# Recognition of a TIGR03089 family protein by a minibinder

The surface covered by the minibinder, on a TIGR03089 family protein from Rothia terrae, comprised an exposed β-strand, parts of nearby helices and a loop bearing both hydrophobic and charged side chains. The 75-residue binder faced it with two strands, the turn between them and a helix. All structures and binding outcomes described here were computed predictions, and none was measured experimentally.

Target sequence: MSSLSVSRFLETLKKRQSPSLIWYSAPGERVELSGRVFDNWVAKTANFLVEELDVEVEDSVMLPPQLHWRTLAIAVAGLQVGATIVQHAEDARAAFAFSPEDLDGADAEYAVLIERSALGMRYMGEVPASLDAVDYAAEVRSFADVYMGFNHPETTTPAFESLSHAEILHAANNLAEKLPQALPSAIQAVEISGDLTHPSTLTQFFAAQIAGYATVVLDPEIDFESTGRRDKIFSDEKALPYPSL

Starting binder sequence: MDVVRLPASPNNPYPPTIERDPDGRGLNLTLDFPDGRITVLYPSSDSPEDVARRARLRAQLDANGYDPDEIDRLR

Computed backbone of the complex, before any changes:
Amino acid sequence: MSSLSVSRFLETLKKRQSPSLIWYSAPGERVELSGRVFDNWVAKTANFLVEELDVEVEDSVMLPPQLHWRTLAIAVAGLQVGATIVQHAEDARAAFAFSPEDLDGADAEYAVLIERSALGMRYMGEVPASLDAVDYAAEVRSFADVYMGFNHPETTTPAFESLSHAEILHAANNLAEKLPQALPSAIQAVEISGDLTHPSTLTQFFAAQIAGYATVVLDPEIDFESTGRRDKIFSDEKALPYPSL
Amino acid sequence: MDVVRLPASPNNPYPPTIERDPDGRGLNLTLDFPDGRITVLYPSSDSPEDVARRARLRAQLDANGYDPDEIDRLR
Repeated sequence: MSSLSVSRFLETLKKRQSPSLIWYSAPGERVELSGRVFDNWVAKTANFLVEELDVEVEDSVMLPPQLHWRTLAIAVAGLQVGATIVQHAEDARAAFAFSPEDLDGADAEYAVLIERSALGMRYMGEVPASLDAVDYAAEVRSFADVYMGFNHPETTTPAFESLSHAEILHAANNLAEKLPQALPSAIQAVEISGDLTHPSTLTQFFAAQIAGYATVVLDPEIDFESTGRRDKIFSDEKALPYPSL
Repeated sequence: MDVVRLPASPNNPYPPTIERDPDGRGLNLTLDFPDGRITVLYPSSDSPEDVARRARLRAQLDANGYDPDEIDRLR
């Protein structure tokens, strides 16, 4: 399957019968999203970006480097509306963070806080009175689960400073062709890890999904190794780390 | 207690079910929605980490329209 745009990717993903994204965090916390449900979160977020944060095509959106099921939805929504993902807040339309400290001194029009907890209906951390932050979890729920806007990238629109939207999807399709040969036939999922703001992370996420694998994401703030949890999760999910290609 | 299903609320149309964790770690809260599932452990221990985690979960349950004390009593 070849996906030339994020919107085409999402149209295909939402019809897939297998899980799209599986998130693990503190002991006992697991989130499983089908392609349809992930697409719903992306659509709500895309509407939120355009309607609440005034994101226009080629505006910069700063994201935190930590993978999370919410930040993956935010990143994909940003690409859907034609935003450029950046690591810095300078001249950004919006800067997203999990904590106020990461927004301190940010030069962005909108500061946005993300609640990490799976049940979170709103940001539960302390917010300094001097910070006028938008609460992603609280606000995104009210937006439509079908993207209603007209913002979309052109093929040359930057997805990252170094790569266009078309280049990311082209790379993802190429990697997706190679994945089945690099993985045993019993494997149904691949782990996605790394820095969300590096293009390779989203490229691998798209590639795994295009190739028909679920993606497993482990909370980078949690120790999965010393407790034996990583091996158990990989066994339970029939998963392997994303292979070197 | 085997399984307790909480009612739907305006803030959360996918009410959780509550089951004791088979390893005694606490209560497993599971939200089943079409083509998706969220599972969260409401921990039973009094470690500082678990006390803090319970406090956050109780606030989130309250925000969802559920009585945190009722859930805590199942612990």

Each variant carried one mutation in the binder and was compared with the running best, initially the starting design.

## Ile38Met

The main point about Ile38Met was that it weakened the predicted interaction with the target. Binder Ile38 lay in the fourth strand and rested against target Val31, while its neighbours on either side made backbone hydrogen bonds to the target strand. With methionine, the binder could not be placed reliably. Isoleucine is β-branched and favours an extended backbone, so the longer, more flexible methionine may have supported the strand pairing less well. The mutation was set aside.

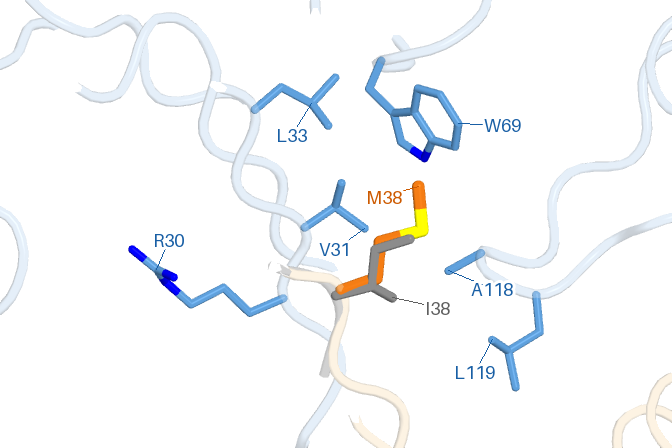
Ile38Met, with the old side chain in gray, the new one in orange and target residues, including Val31, Ala118 and Leu119, in blue. The close-ups each come from a single predicted structure, whose polar contacts are dashed; the text goes by what most predictions agree on, which may be fewer bonds.

## Ala59Glu

The sequence containing Ala59Glu was predicted to bind the target far more tightly. In the binder helix, Ala59 had only grazed target Met124, whereas glutamate lay against it and formed a salt bridge with target Arg122.

Contacts also shifted elsewhere. Binder Phe33 met target Leu119, binder Arg25 came near target Arg229, and binder Asp35 exchanged its bonds to target Ser34 and Arg36 for a backbone hydrogen bond to target Trp41. The gain may therefore have reflected a resettling of this particular design as much as the charge pair itself. The variant became the running best.

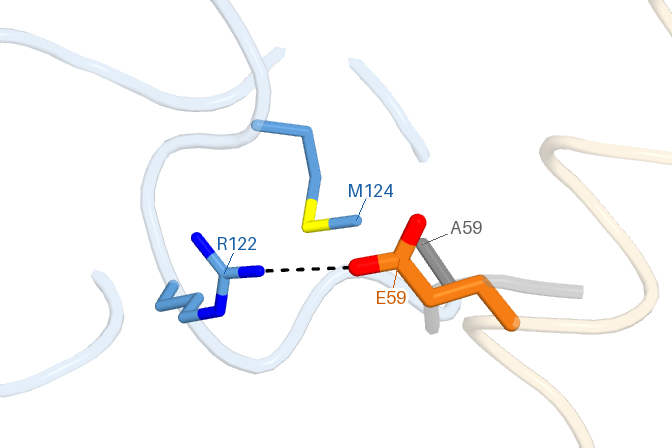
Ala59Glu beside target Arg122 and Met124.

## Leu57Lys

For Leu57Lys, the prediction was a severe impairment of binding. Binder Leu57, in the helix, had made only glancing contact with target Leu119, yet the lysine variant had no dependable placement on the target. So slight a contact did not explain the loss, although the leucine may have helped to hold the binder's own fold together. Leu57 was retained.

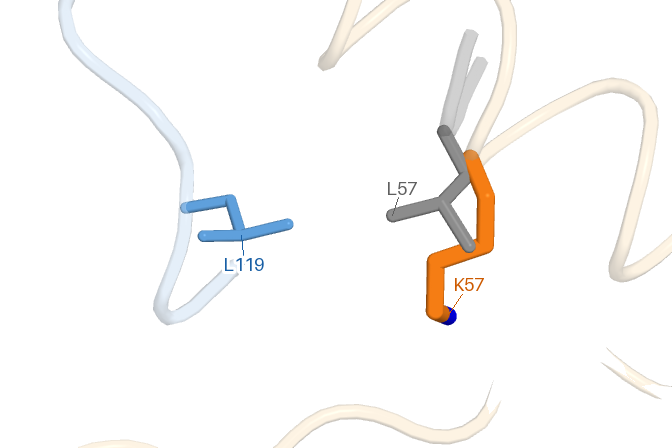
Leu57Lys shown with target Leu119.

## Ile38Met in the Glu59 background

Owing to Ile38Met, now made alongside Glu59, the modelled interaction was badly undermined. In the running best, binder Ile38 nestled against target Ala118 and Leu119, and methionine again left the binding mode uncertain. Since both side chains are hydrophobic and similar in volume, the position appeared sensitive to shape. Isoleucine stayed.

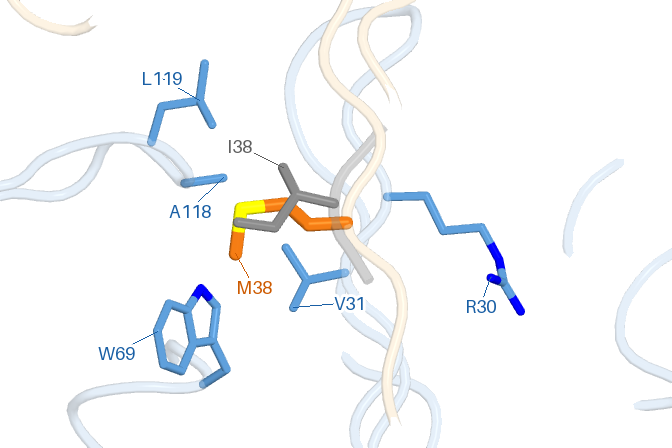
Ile38Met among target Arg30, Val31, Trp69, Ala118 and Leu119.

## Leu31Thr

What mattered about Leu31Thr was that it greatly weakened the computed interaction. Binder Leu31 had reached from the third strand to target Leu119, but the shorter, more polar threonine made no persistent contact with the target. Binder Phe33 also left Leu119 for target Val37, and binder Asp35 moved its backbone hydrogen bond from target Trp41 to Ser34. Loss of hydrophobic cover over Leu119 was a plausible cause, and the variant was dropped.

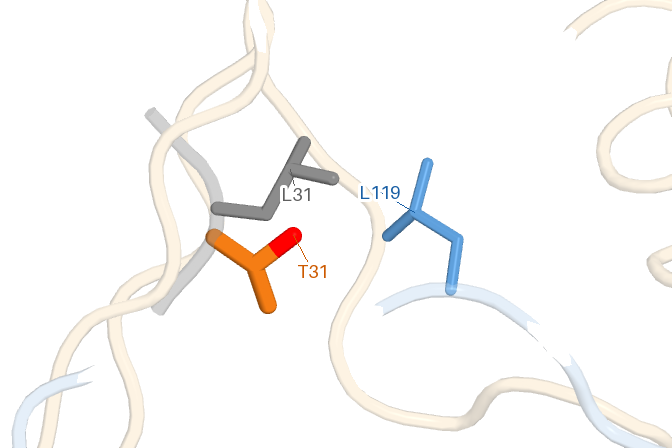
Leu31Thr with target Leu119.

## Leu61Pro

The binder carrying Leu61Pro was expected to hold the target much more loosely. Its Leu61 had merely brushed target Leu119, but with proline no credible complex emerged. Proline lacks the amide hydrogen needed within a helix, so it probably distorted the segment that presented binder Gln60 and Asn64 to the target loop. The running best was unchanged.

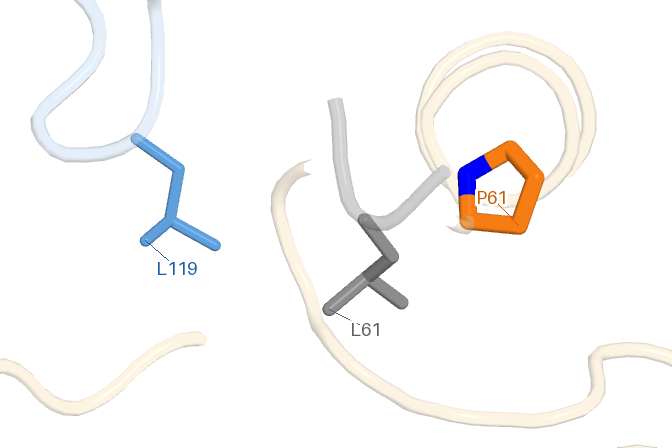
Leu61Pro near target Leu119, with the variant laid onto the earlier design's pose.

## Arg37Ala

Arg37Ala amounted to a large predicted impairment. Binder Arg37, in the fourth strand, had been hydrogen-bonded to target Glu32, backbone to backbone, and the alanine variant could not be positioned with any certainty. Alanine can make the same bond, so that contact alone did not explain the result. Its weaker preference for β-structure may have contributed. Arginine was kept.

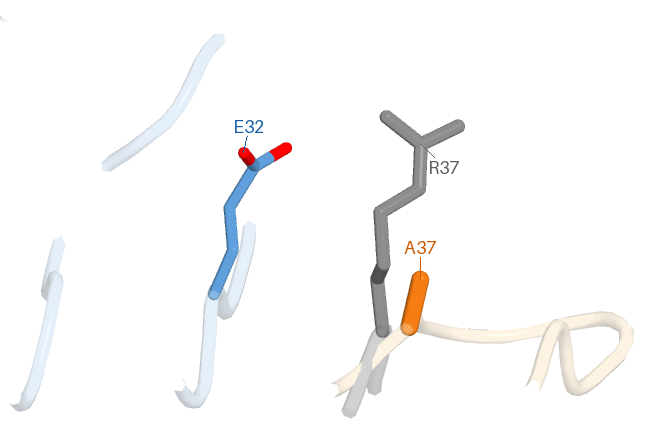
Arg37Ala and target Glu32, with the variant superimposed on the earlier design's pose.

## Gly36Ser

As a result of Gly36Ser, the predicted interaction was sharply weakened. Binder Gly36, at the start of the fourth strand, had lightly touched target Glu32, Leu33 and Val37. Serine pressed against Leu33 and Val37, but binder Phe33 lost target Leu119 and binder Asp35 lost its hydrogen bond to target Trp41. Even a small side chain may have crowded this spot or strained a backbone conformation suited to glycine. The mutation was not carried forward.

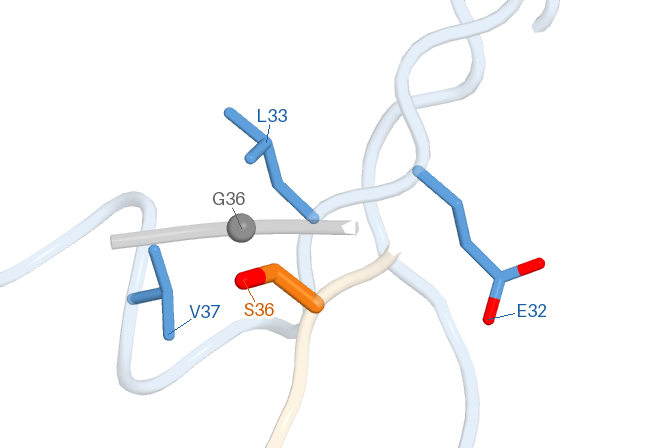
Gly36Ser alongside target Glu32, Leu33 and Val37.

## Asp35Glu

The thing to know about Asp35Glu was that it left the modelled interaction much as it had been. In the binder's turn, glutamate lay against target Trp41 and made a backbone hydrogen bond to it, just as aspartate had. The extra methylene group was apparently tolerated because the charge and these local contacts survived. With no advantage predicted, Asp35 remained.

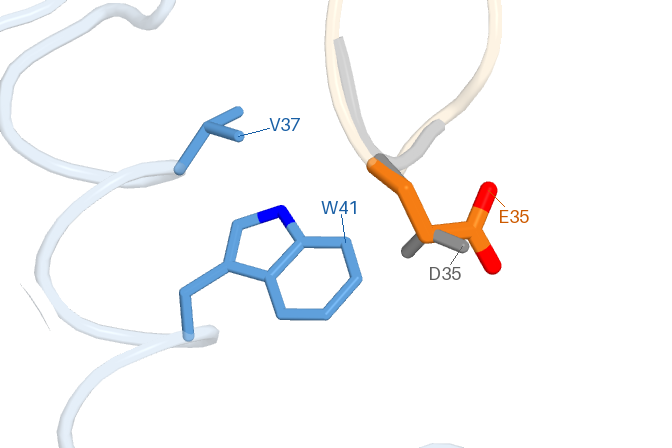
Asp35Glu next to target Val37 and Trp41.

## Asp35Pro

The sequence with Asp35Pro was computed to bind more loosely. Proline preserved the backbone hydrogen bond to target Trp41 but no longer rested against that residue. Taken with the glutamate result, this suggested that the bond alone was insufficient, and that the packing, negative charge or backbone freedom of the turn also counted. Proline was not adopted.

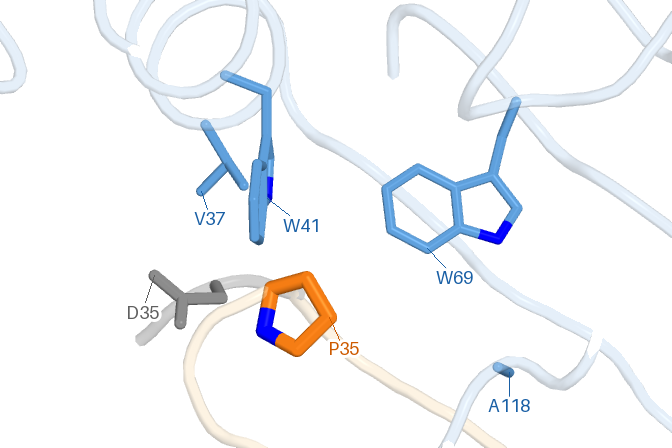
Asp35Pro with target Val37, Trp41, Trp69 and Ala118.

## Asn64Arg

For Asn64Arg, the prediction was an improvement in binding. In the binder helix, Asn64 had hydrogen-bonded to the backbone of target Leu119 and leaned on target Met121. Arginine did the same and also lay against Leu119, as its long aliphatic stem and hydrogen-donating tip allow. The added packing presumably outweighed any repulsion from target Arg141, now close by. This variant, carrying Glu59 and Arg64, became the running best.

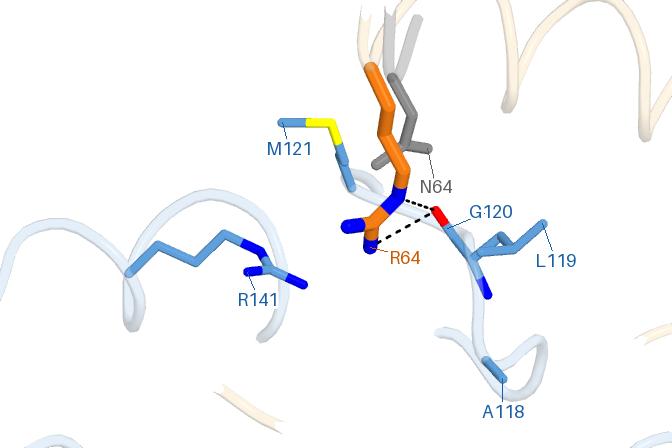
Asn64Arg amid target Ala118, Leu119, Gly120, Met121 and Arg141.

## Arg64Ala

With Arg64Ala, the computed interaction was severely undermined. Alanine lost both the hydrogen bond and the packing with target Leu119 and scarcely reached target Met121. Binder Asp35 also gave up target Trp41 and a salt bridge to target Arg141, returning to target Ser34. Position 64 thus seemed to need enough length and hydrogen-bonding capacity to secure the helix against the target loop. Arg64 was retained.

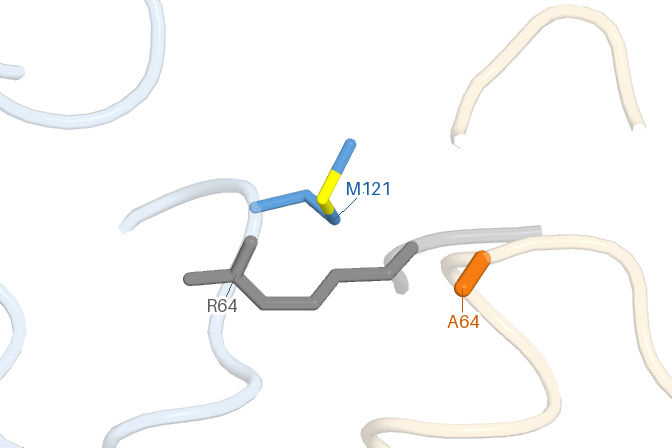
Arg64Ala and target Met121, with the old binder laid onto the new pose.

## Ile38Thr

The essential point about Ile38Thr was that it weakened predicted binding. Binder Ile38 had contacted target Ala118 and Leu119, and threonine kept only the latter. Threonine is β-branched but smaller and more polar, whereas methionine had been hydrophobic but unbranched, so the site probably favoured isoleucine's combination of shape and nonpolar bulk. A hydrogen bond gained between binder Arg53 and the backbone of target Pro27 did not compensate, and the variant was set aside.

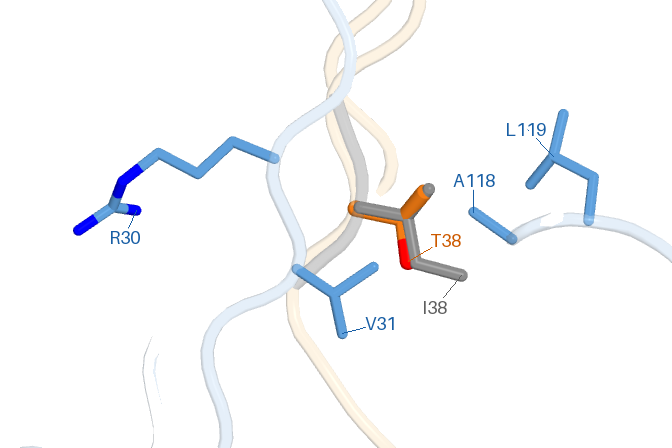
Ile38Thr among target Arg30, Val31, Ala118 and Leu119.

## Arg37Tyr

The binder containing Arg37Tyr was predicted to bind less tightly. Tyrosine maintained the backbone pairing with target Glu32 and added packing against it. Along the strand, binder Ile38 gained target Val31 while binder Leu41 lost target Pro27. These exchanges offered no clear explanation. Both tyrosine and alanine removed a positive charge near the acidic Glu32, which may have mattered, although no salt bridge had been seen there. Arg37 stayed.

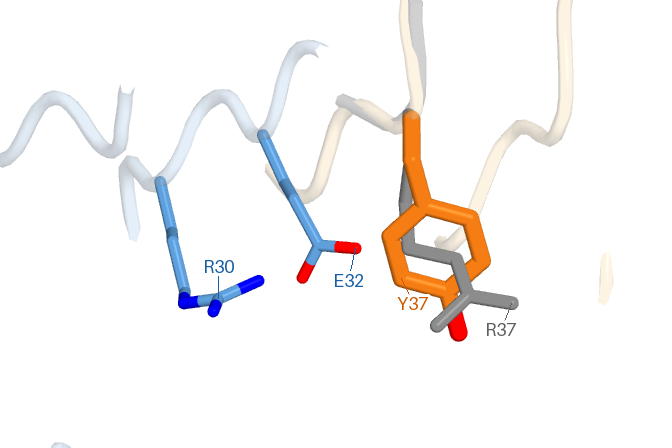
Arg37Tyr beside target Arg30 and Glu32.

## Leu31Phe

Leu31Phe registered as an improvement in modelled binding. Like leucine, phenylalanine reached from the binder's third strand to target Leu119, and it acquired no new partner. The broader ring may have covered Leu119 more fully, a reading consistent with the loss on shortening this side chain to threonine. Phe31 joined Glu59 and Arg64 in the running best.

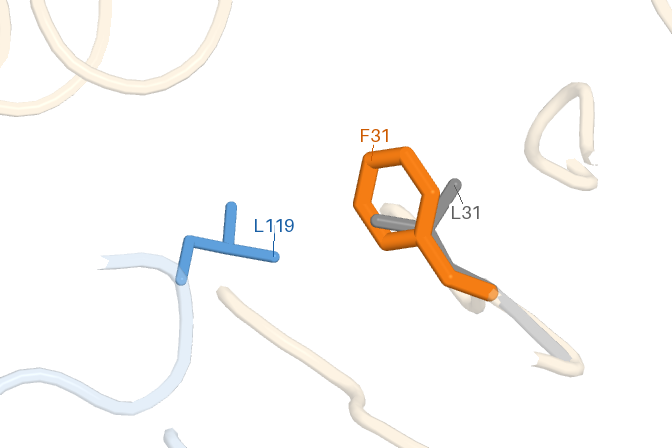
Leu31Phe shown with target Leu119.

## Leu41Ser

After Leu41Ser, the predicted interaction was essentially undisturbed. Binder Leu41, further along the fourth strand, had rested on target Pro27, whereas serine only skimmed Pro27 and Gly28. That hydrophobic contact apparently contributed little, perhaps because it lay at the rim of the interface. The running best kept its leucine.

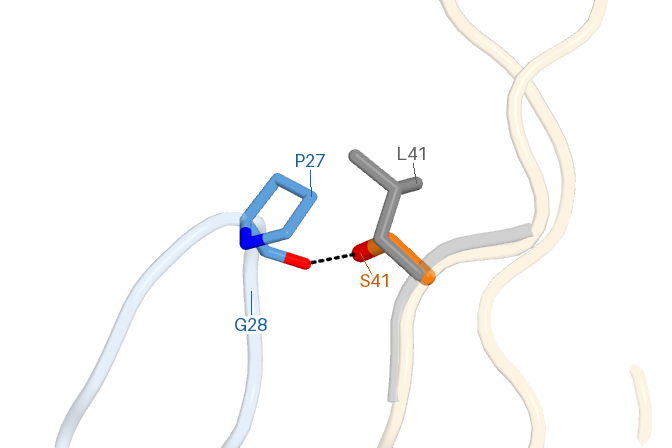
Leu41Ser near target Pro27 and Gly28.

## Glu59Ala

The point to note about Glu59Ala was that it left computed binding about the same. Restoring alanine to the binder helix removed the salt bridge to target Arg122 and most of the contact with target Met124, yet the large earlier gain was not reversed, and contacts elsewhere held. Binder Phe31 and Arg64 may by then have stabilised the arrangement enough to make glutamate dispensable. Glu59 was carried forward, since its removal brought no gain.

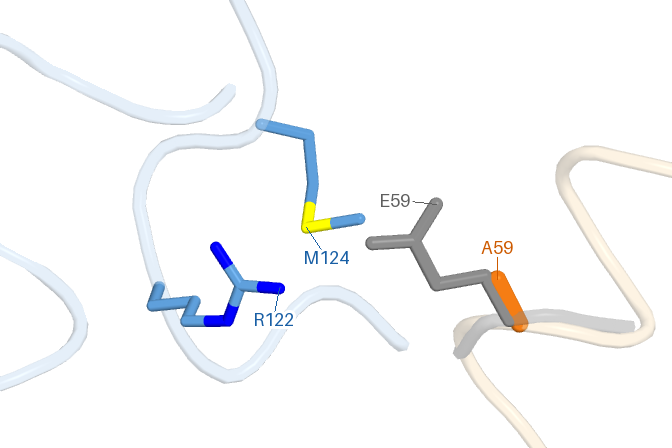
Glu59Ala with target Arg122 and Met124.

## Thr39Glu

The sequence bearing Thr39Glu was expected to bind with roughly unchanged tightness. In the binder's fourth strand, glutamate kept threonine's backbone hydrogen bond to target Arg30 and added packing and a salt bridge with the same residue. Any benefit may have been offset by the cost of desolvating the charges, or by the new proximity of binder Arg37 to the like-charged Arg30. Thr39 remained.

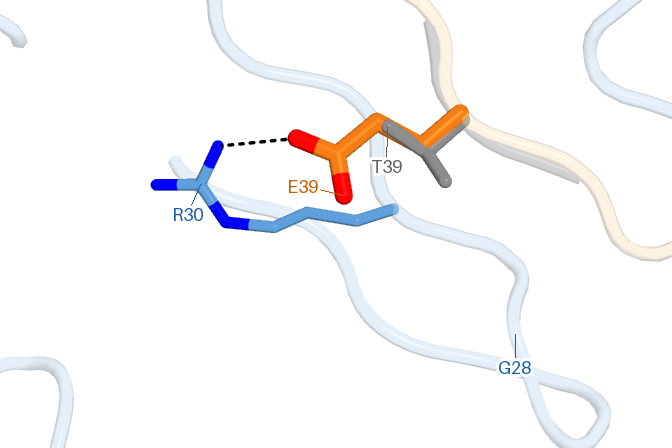
Thr39Glu alongside target Gly28 and Arg30.

## Leu31Phe/Ala59Glu/Asn64Arg

The best design overall combined Leu31Phe/Ala59Glu/Asn64Arg. Its predicted binding was far better than that of the starting design, and its interface was modelled with confidence.

Final binder sequence: MDVVRLPASPNNPYPPTIERDPDGRGLNLTFDFPDGRITVLYPSSDSPEDVARRARLREQLDARGYDPDEIDRLR

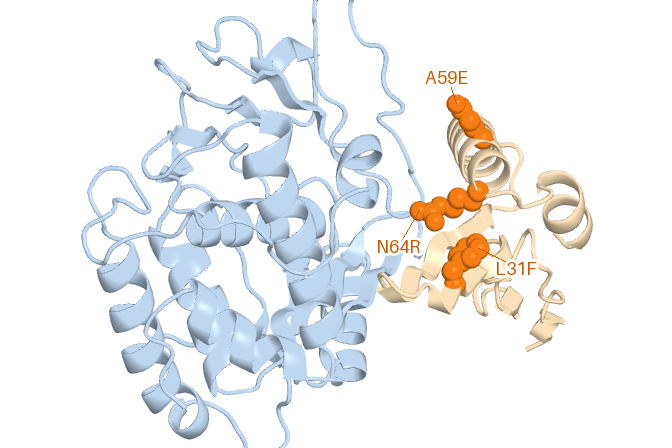
The whole final complex, with the target in pale blue, the binder in pale orange and the side chains that differ from the start as orange spheres.

## What the target wanted from a binder

The predictions favoured a binder that paired with the target strand and surrounded target Leu119. The backbones of binder residues 37 and 39 bonded to target Glu32 and Arg30, while binder Phe31, Phe33, Ile38, Val40, Gln60 and Arg64 gathered around the leucine. Among the side chains compared, the preferences were for a large hydrophobe at position 31, a β-branched hydrophobe at 38 and a long hydrogen-bond donor at 64. Glycine was favoured at 36, arginine at 37 and either acidic residue at 35, next to target Trp41.

Added salt bridges were less dependable. Glutamate at binder position 59 helped greatly in one background and was dispensable in another, and at 39 it brought no net benefit. Position 41 accepted either leucine or serine. The predictions argued against shrinking binder residues 31, 38 or 64, placing methionine at 38, introducing proline at 35 or 61, and replacing Leu57 with lysine. They also favoured leaving binder Gly36, Leu57 and Leu61 alone, even though these residues made very little contact with the target.